The starting design was a 73-residue minibinder that set a loop, several strands and a helix against a virulence factor domain-containing protein from Chloroflexota, possibly a single domain of it. All structures and binding outcomes here were computed, and none was measured.

Target sequence: MTAKYQIIYWRDIPAQVKMKIGRKRSSRPLSARFMAAVDAAAMQAGLTDSDGYMAEWRMGDCQEIPGEPEAFAEALVAQLEADYPGDRLRQMVKQGGWEA

Starting binder sequence: NRDGEVNDNGEYWRVIAYRYRRFVVVELYYKVGDGWKRLVPKLFPRRDPAIYELIDRIYELFGVDAEFVEADQ

The predicted pose of the binder on its target:
Amino acid sequence: MTAKYQIIYWRDIPAQVKMKIGRKRSSRPLSARFMAAVDAAAMQAGLTDSDGYMAEWRMGDCQEIPGEPEAFAEALVAQLEADYPGDRLRQMVKQGGWEA
Amino acid sequence: NRDGEVNDNGEYWRVIAYRYRRFVVVELYYKVGDGWKRLVPKLFPRRDPAIYELIDRIYELFGVDAEFVEADQ
């Protein structure tokens, strides 16, 4: 069984983890603060009601899931939550969604 | 769901499309707690092929199909 995942970003801000496990696709949301950061970054960049906002969504690299997919997804979400504390997200918002 | 694939569309994202006067409006929502927050409303002239390009892009990103609803207008 082939299991793969990719992280969905707005600019450099992660928003969601997508998984494909055989013929099933599933999503794991991050906490609401990530989408709040996306909203704030889009406002900072002036992209709130334009094609530019949608153009900044991207899919990260598609990678194989090691081990059991549900446990992996839970661990990945937890890692993303830990890797992006509030001050990191606030700085990215000031930069329009970019990390540097 | 498309092409026989199963996904969890609608649990975290919703897309609503409807007619409003001379336009089609596309609204994207994401789930926050027990409610929904609206992102990026966009208006198109009717029959604009860009409507379907946007709907397909949202499906590619978020796995959710648009719900076409009738407006009471």

The binder's N-terminal loop ran along target residues R23 to S27, with E5 forming salt bridges to target K20 and R25. From the binder's strands, W13 and Y30 rested on target M35, while K37 and K42 paired with target D39 and D51. On its helix, L61 and F62 lay against target W57.

The first variant carried D8->Y/V40->S/I58->L, and its predicted affinity fell far below that of the start. No reliable bound arrangement emerged. Binder D8 had hydrogen-bonded to the backbone of target S27, a role that bulky tyrosine may fill poorly, while V40 and I58 had only grazed target T48 and M54. The start remained the running best.

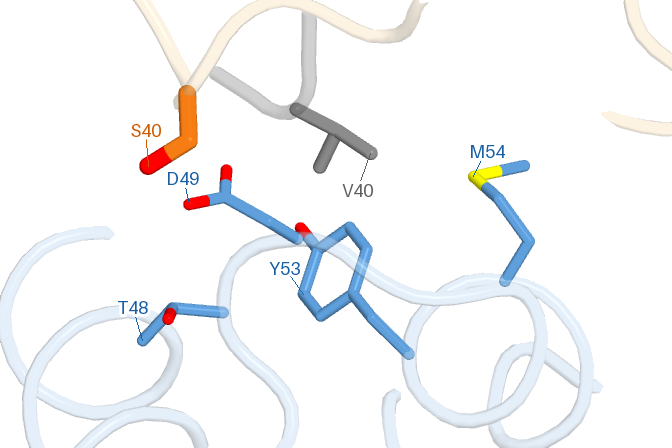
V40->S overlaid on the earlier pose near target T48, Y53 and M54, with the old side chain gray, the new one orange and target residues blue. Only one of the repeated predictions is pictured each time, with dashes for its possible hydrogen bonds; the discussion ignores those that don't recur across predictions.

Modelled binding after D8->N/W13->Y/F62->I deteriorated sharply, leaving the binder without a convincing placement. Binder W13 had covered target M35, and F62 had met target W57. Shrinking both aromatic side chains plausibly removed too much nonpolar surface, though the lost charge at binder position 8 could also have mattered.

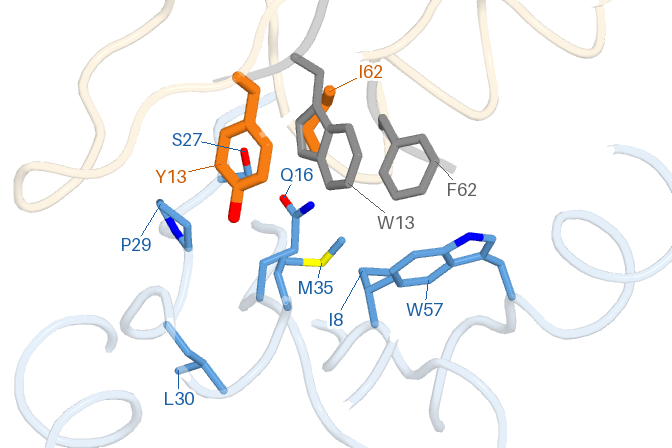
W13->Y and F62->I among target Q16, P29, M35 and W57.

G4->W/V40->L/R57->V amounted to a large predicted downgrade, again with no dependable pose. Valine cannot supply the side-chain hydrogen bond that binder R57 had given to the backbone of target W57. Tryptophan also put a large ring into the loop where a flexible glycine had brushed target R23.

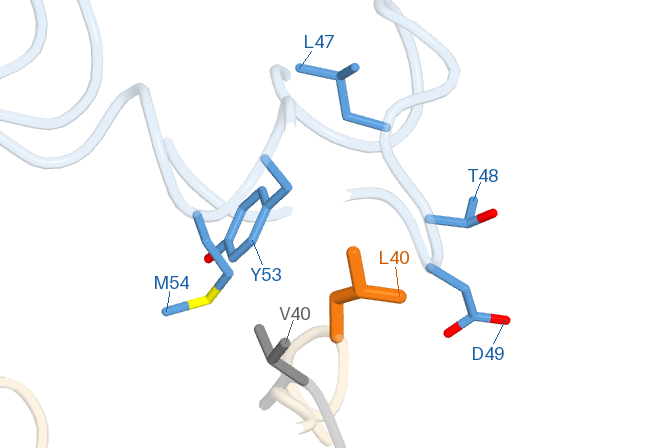
V40->L near target T48, Y53 and M54.

The D8->V/L54->I/L61->Q variant was predicted to bind far worse, and its position on the target was uncertain. It gave up the carboxylate of binder D8 and made L61, a greasy partner of target W57, polar. Either seems a likelier cause than the subtle swap at binder L54, which had scarcely reached target M54.

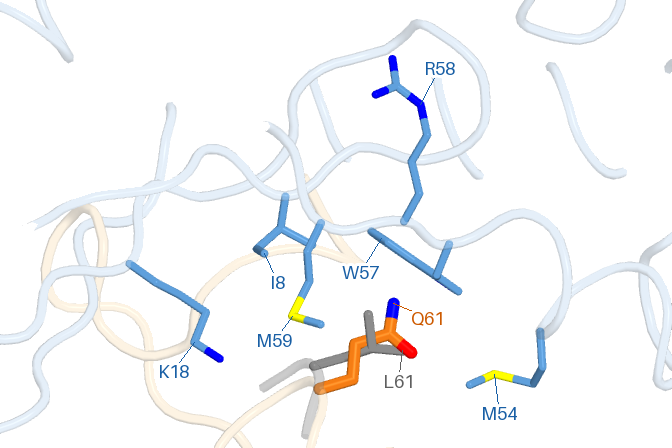
L61->Q overlaid on the earlier pose near target K18, W57 and M59.

Introduced into the binder, Y12->F/Y30->K/E60->H severely compromised the computed affinity, and no credible complex formed. Binder Y12 had leaned on target P29 and E60 on target M59, while Y30 had both covered target M35 and hydrogen-bonded to D39. Lysine could in principle pair with that aspartate, but it offers methionine no flat ring.

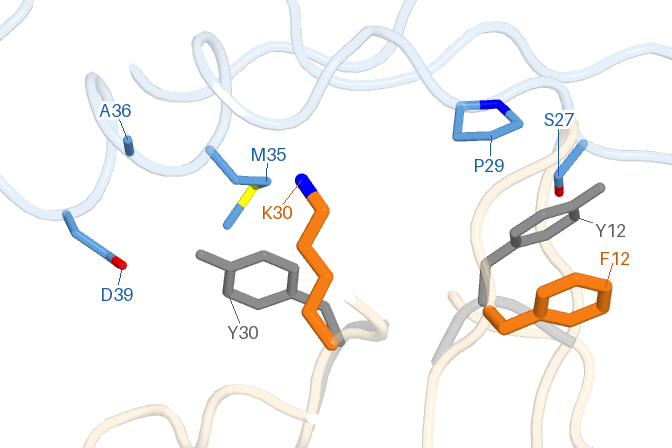
Y30->K and Y12->F overlaid on the earlier pose near target P29, M35 and D39.

With G4->D/V6->D on the binder, predicted affinity rose. D4 made a salt bridge to target R23, which glycine had hardly reached. D6 kept valine's backbone hydrogen bonding with target R25 and added packing and a salt bridge with target K24. Acidic side chains appeared to suit this basic strand edge.

The pose also shifted, bringing binder L28, Y30 and V32 against target M54, Y53 and D39, respectively. Both swaps were carried forward in the new running best.

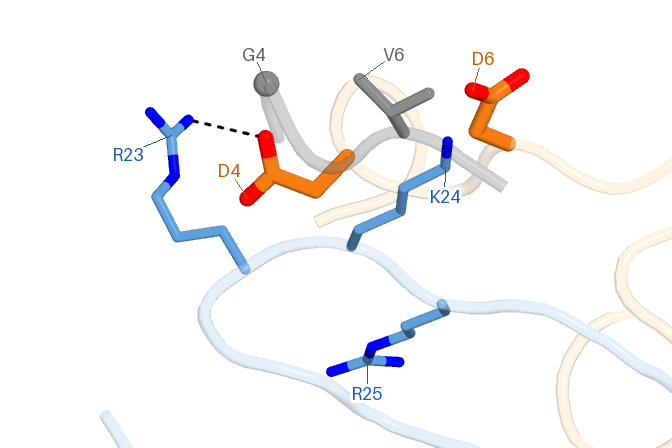
V6->D and G4->D beside target R23, K24 and R25.

Computed binding after L39->M/E60->T deteriorated relative to that design. Binder M39 touched target T48 and Y53 just as leucine had. T60 kept the backbone hydrogen bond to target K18 but no longer lay against M59, perhaps because threonine is too short. Binder D6 also lost its backbone pairing with target R25, and new helix contacts with target M54 and R58 apparently did not compensate.

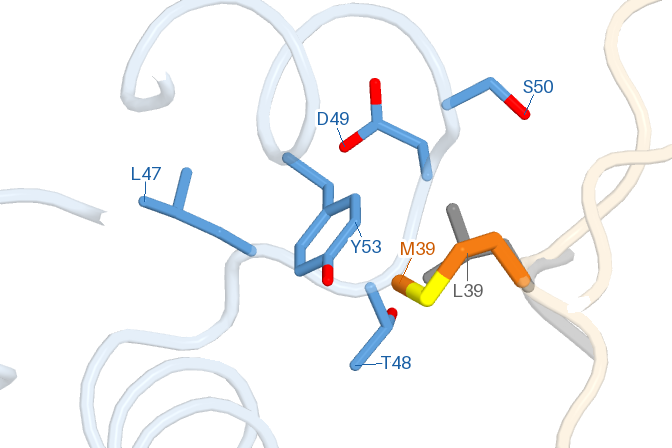
L39->M near target T48, S50 and Y53.

D4->R/Y30->R counted as a downgrade in the prediction. Binder R4 had no lasting contact, as might be expected of a positive charge replacing the partner of target R23. Binder R30 stayed on target M35 and formed a salt bridge with D39, but lost tyrosine's contact with Y53. Binder V32 and L39 also lost packing, so the new ion pair came with costs elsewhere.

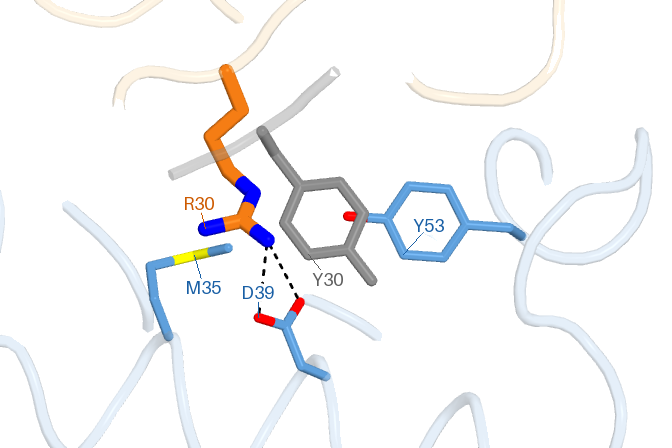
Y30->R near target M35, D39 and Y53.

For R57->W/E60->Y, the forecast was far weaker binding, with no trustworthy pose. Binder R57 had hydrogen-bonded to the backbone of target W57, and E60 had bonded through its own backbone to target K18. Large rings in place of these flexible, charged side chains may have crowded the helix off its site.

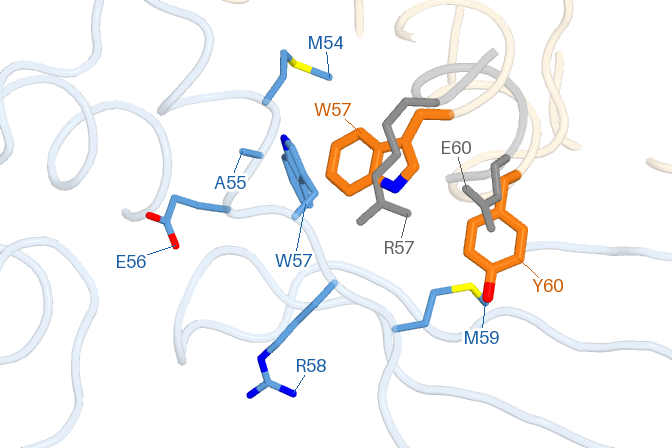
E60->Y and R57->W beside target residues M54 to M59.

Placed in the running best, N1->K/K42->M greatly reduced the expected affinity, and the binder found no settled placement. Methionine kept roughly the reach of binder K42 but could not form its salt bridge with target D51. The other swap put a positive charge where binder N1 had skimmed target R25, so electrostatics may have suffered at both sites.

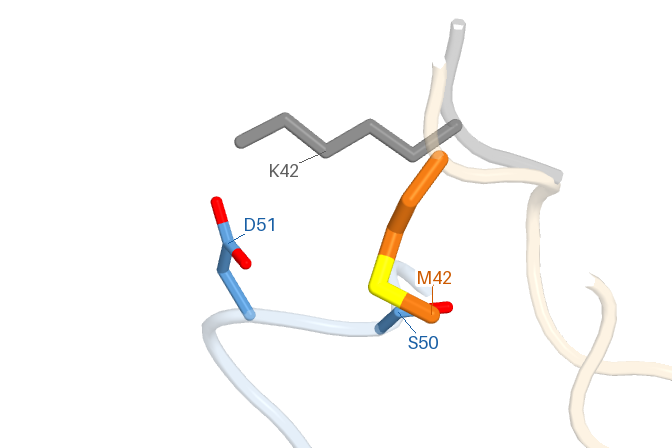
K42->M overlaid on the earlier pose near target S50 and D51.

When the binder carried E5->A/K37->L/I58->S, its predicted affinity fell steeply and no reliable complex was obtained. Each swap removed something the interface had used: the length of binder E5 along target R25, the charge of K37 opposite target D39, and the nonpolar bulk of I58 against target M54. Their shares of the loss could not be separated.

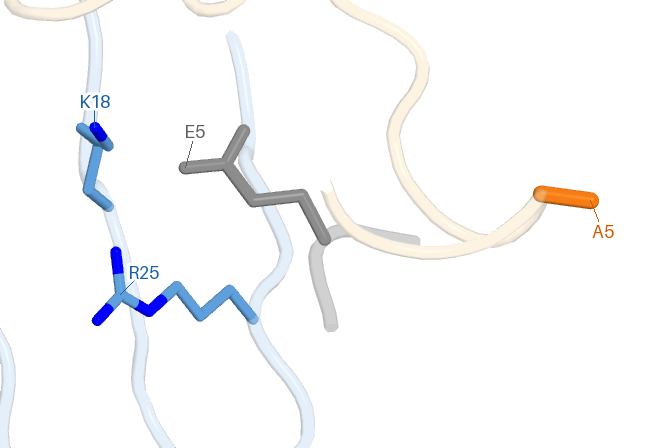
E5->A overlaid on the earlier pose near target K18 and R25.

Predicted binding after K37->I/R57->E deteriorated just as decisively, without a believable pose. Isoleucine could not pair with target D39 as binder K37 had. Glutamate at binder position 57 could not donate arginine's hydrogen bond to the backbone of target W57, and would probably be repelled by a carbonyl oxygen there.

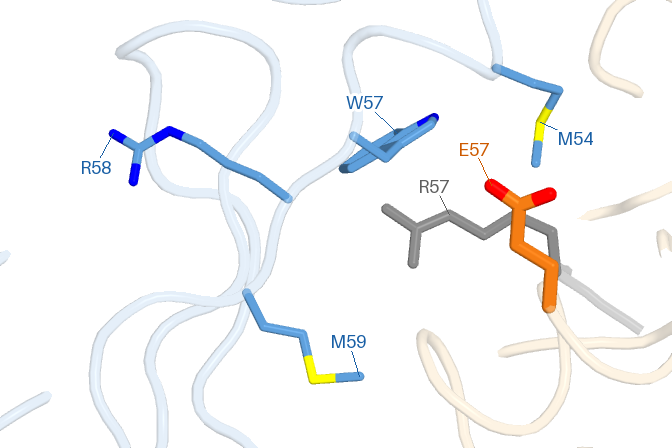
R57->E near target M54, W57 and R58.

V40->Y/F62->I was a major downgrade to modelled binding, leaving the docking unresolved. In the running best, binder V40 sat against target T48 and paired with it backbone to backbone, a close approach that tyrosine might obstruct. Isoleucine at binder position 62 again took an aromatic ring away from target W57.

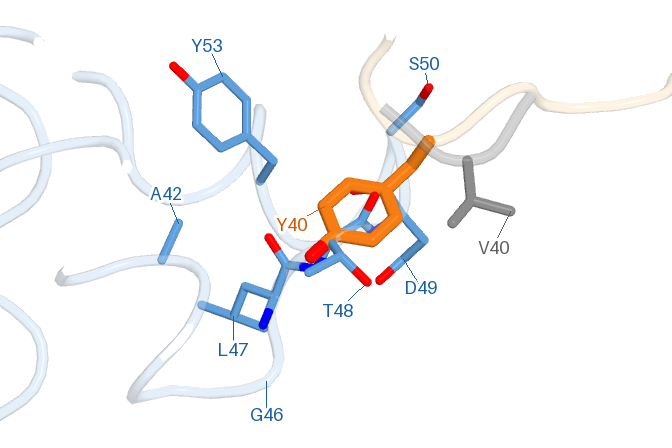
V40->Y overlaid on the earlier pose near target T48, D49 and Y53.

The Y12->K/L43->R/I58->M variant was predicted to bind far better. Binder K12 only brushed target P29, where tyrosine had rested, and R43, like the leucine before it, had no persistent contact. M58 lay against target M54 as isoleucine had, though its unbranched chain may have fitted more easily.

Elsewhere, binder V40 gained packing with target Y53 and M54, and N9 hydrogen-bonded to target S27, while Y30 let go of target D39 and L28 left target M54. The swapped residues' own contacts did not explain so large a gain. All three were kept in the new running best.

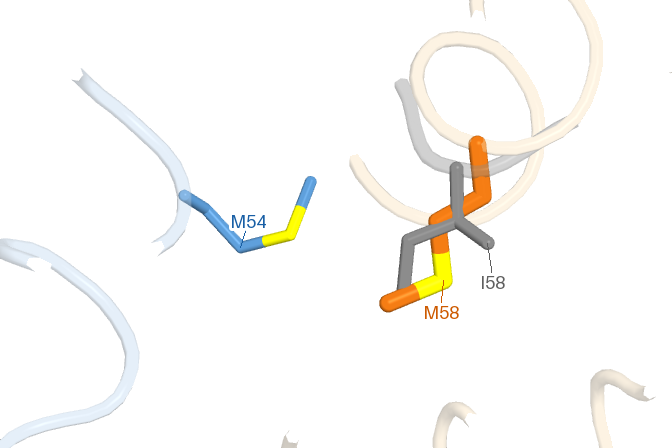
I58->M beside target M54.

Introduced into that design, E5->D/Y30->F/F62->W badly compromised the predicted affinity despite conservative chemistry, and no firm pose remained. Aspartate shortened the reach of binder position 5 toward its salt-bridge partner, target R25. Phenylalanine removed the hydroxyl from the binder's ring on target M35, and tryptophan may have been too large beside target W57.

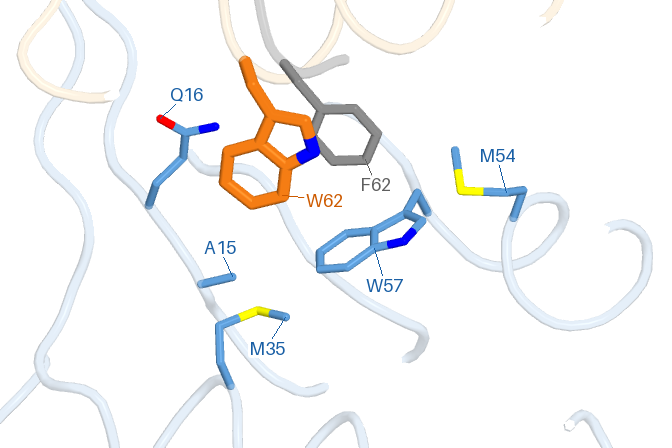
F62->W near target Q16, M35, M54 and W57.

With D4->N/E60->D, the binder's computed affinity fell. Binder N4 touched target R23 and made backbone hydrogen bonding with R25, but lacked the salt bridge. D60 retained its backbone bond to target K18. The pose shifted, bringing binder W13 onto target Y53 and L28 onto target S50 and M54, but undoing the recent gains of N9 and V40, which may account for the decline.

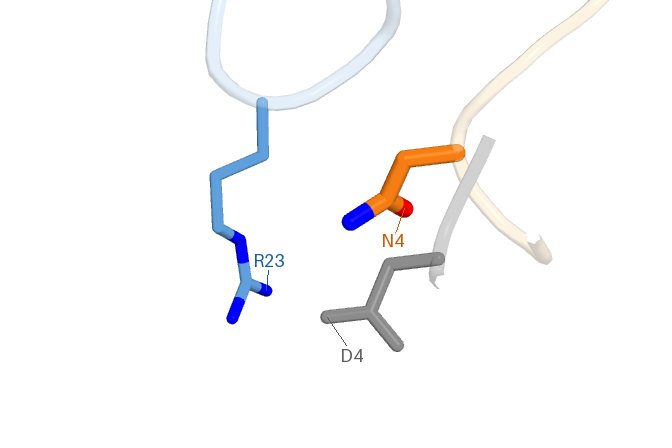
D4->N beside target R23, with the old binder overlaid on the new pose.

Modelled binding after E5->L/L39->I/F62->I deteriorated greatly, and the binder could not be placed with confidence. Leucine removed the charge that binder E5 had offered target R25, isoleucine moved the branch point of the binder side chain touching target Y53, and target W57 lost the ring of binder F62. Every variant with F62->I had fared this way, though always alongside other swaps.

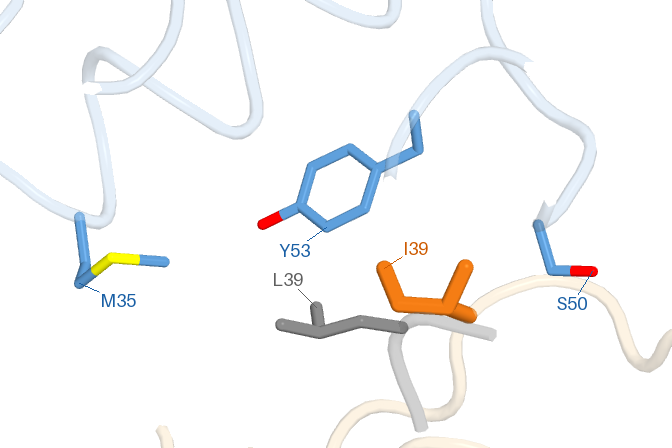
L39->I near target M35, S50 and Y53.

D3->E/P41->N was a predicted upgrade. Binder position 3 had no stable contact before or after, and N41 kept the backbone hydrogen bond to target S50 that proline had made. Binder W13 gained a hydrogen bond to target Q16. Replacing proline may have relaxed the strand, but the local contacts offered no clear explanation. Both swaps were retained.

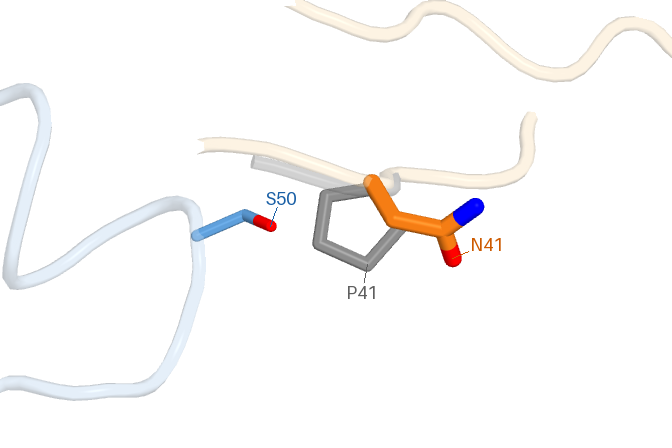
P41->N beside target S50.

That variant was the best overall, combining D3->E/G4->D/V6->D/Y12->K/P41->N/L43->R/I58->M. It had a confidently modelled interface and was predicted to bind far better than the start.

Final binder sequence: NREDEDNDNGEKWRVIAYRYRRFVVVELYYKVGDGWKRLVNKRFPRRDPAIYELIDRMYELFGVDAEFVEADQ

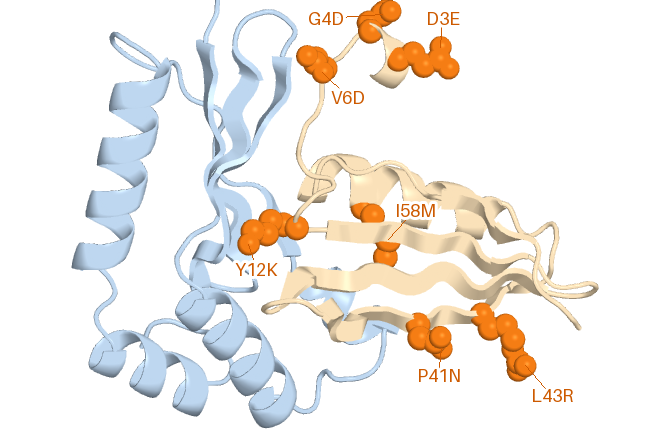
The final complex, with the target pale blue, the binder pale orange and the side chains that differ from the start as orange spheres.

The predictions favored broad nonpolar coverage of target M35, Y53, M54 and W57. In the final design, the binder's aromatic W13 and Y30 covered M35, while W13, L61 and F62 gathered around W57. Binder L39 and V40 met Y53, and V40, L54 and M58 met M54. Fit seemed to matter as well as greasiness, since variants with a smaller or larger side chain at binder position 40 or 62 all fared poorly.

Around this patch, the models favored complementary charge and hydrogen bonding. That meant lysines at binder positions 37 and 42 for target D39 and D51, arginine at 57 for the backbone of target W57, and glutamate at 60 near target K18 and M59. An acidic loop at binder positions 4 to 6 suited target R23 to R25, although its salt bridges were not among the final contacts, where packing and backbone pairing held the loop.

The predictions argued against adding positive charge to that loop, removing the lysines' charge, putting large rings at binder positions 57 and 60, or stripping aromatic cover from target M35 and W57. Because every variant combined swaps, these preferences remain inferences about any single position.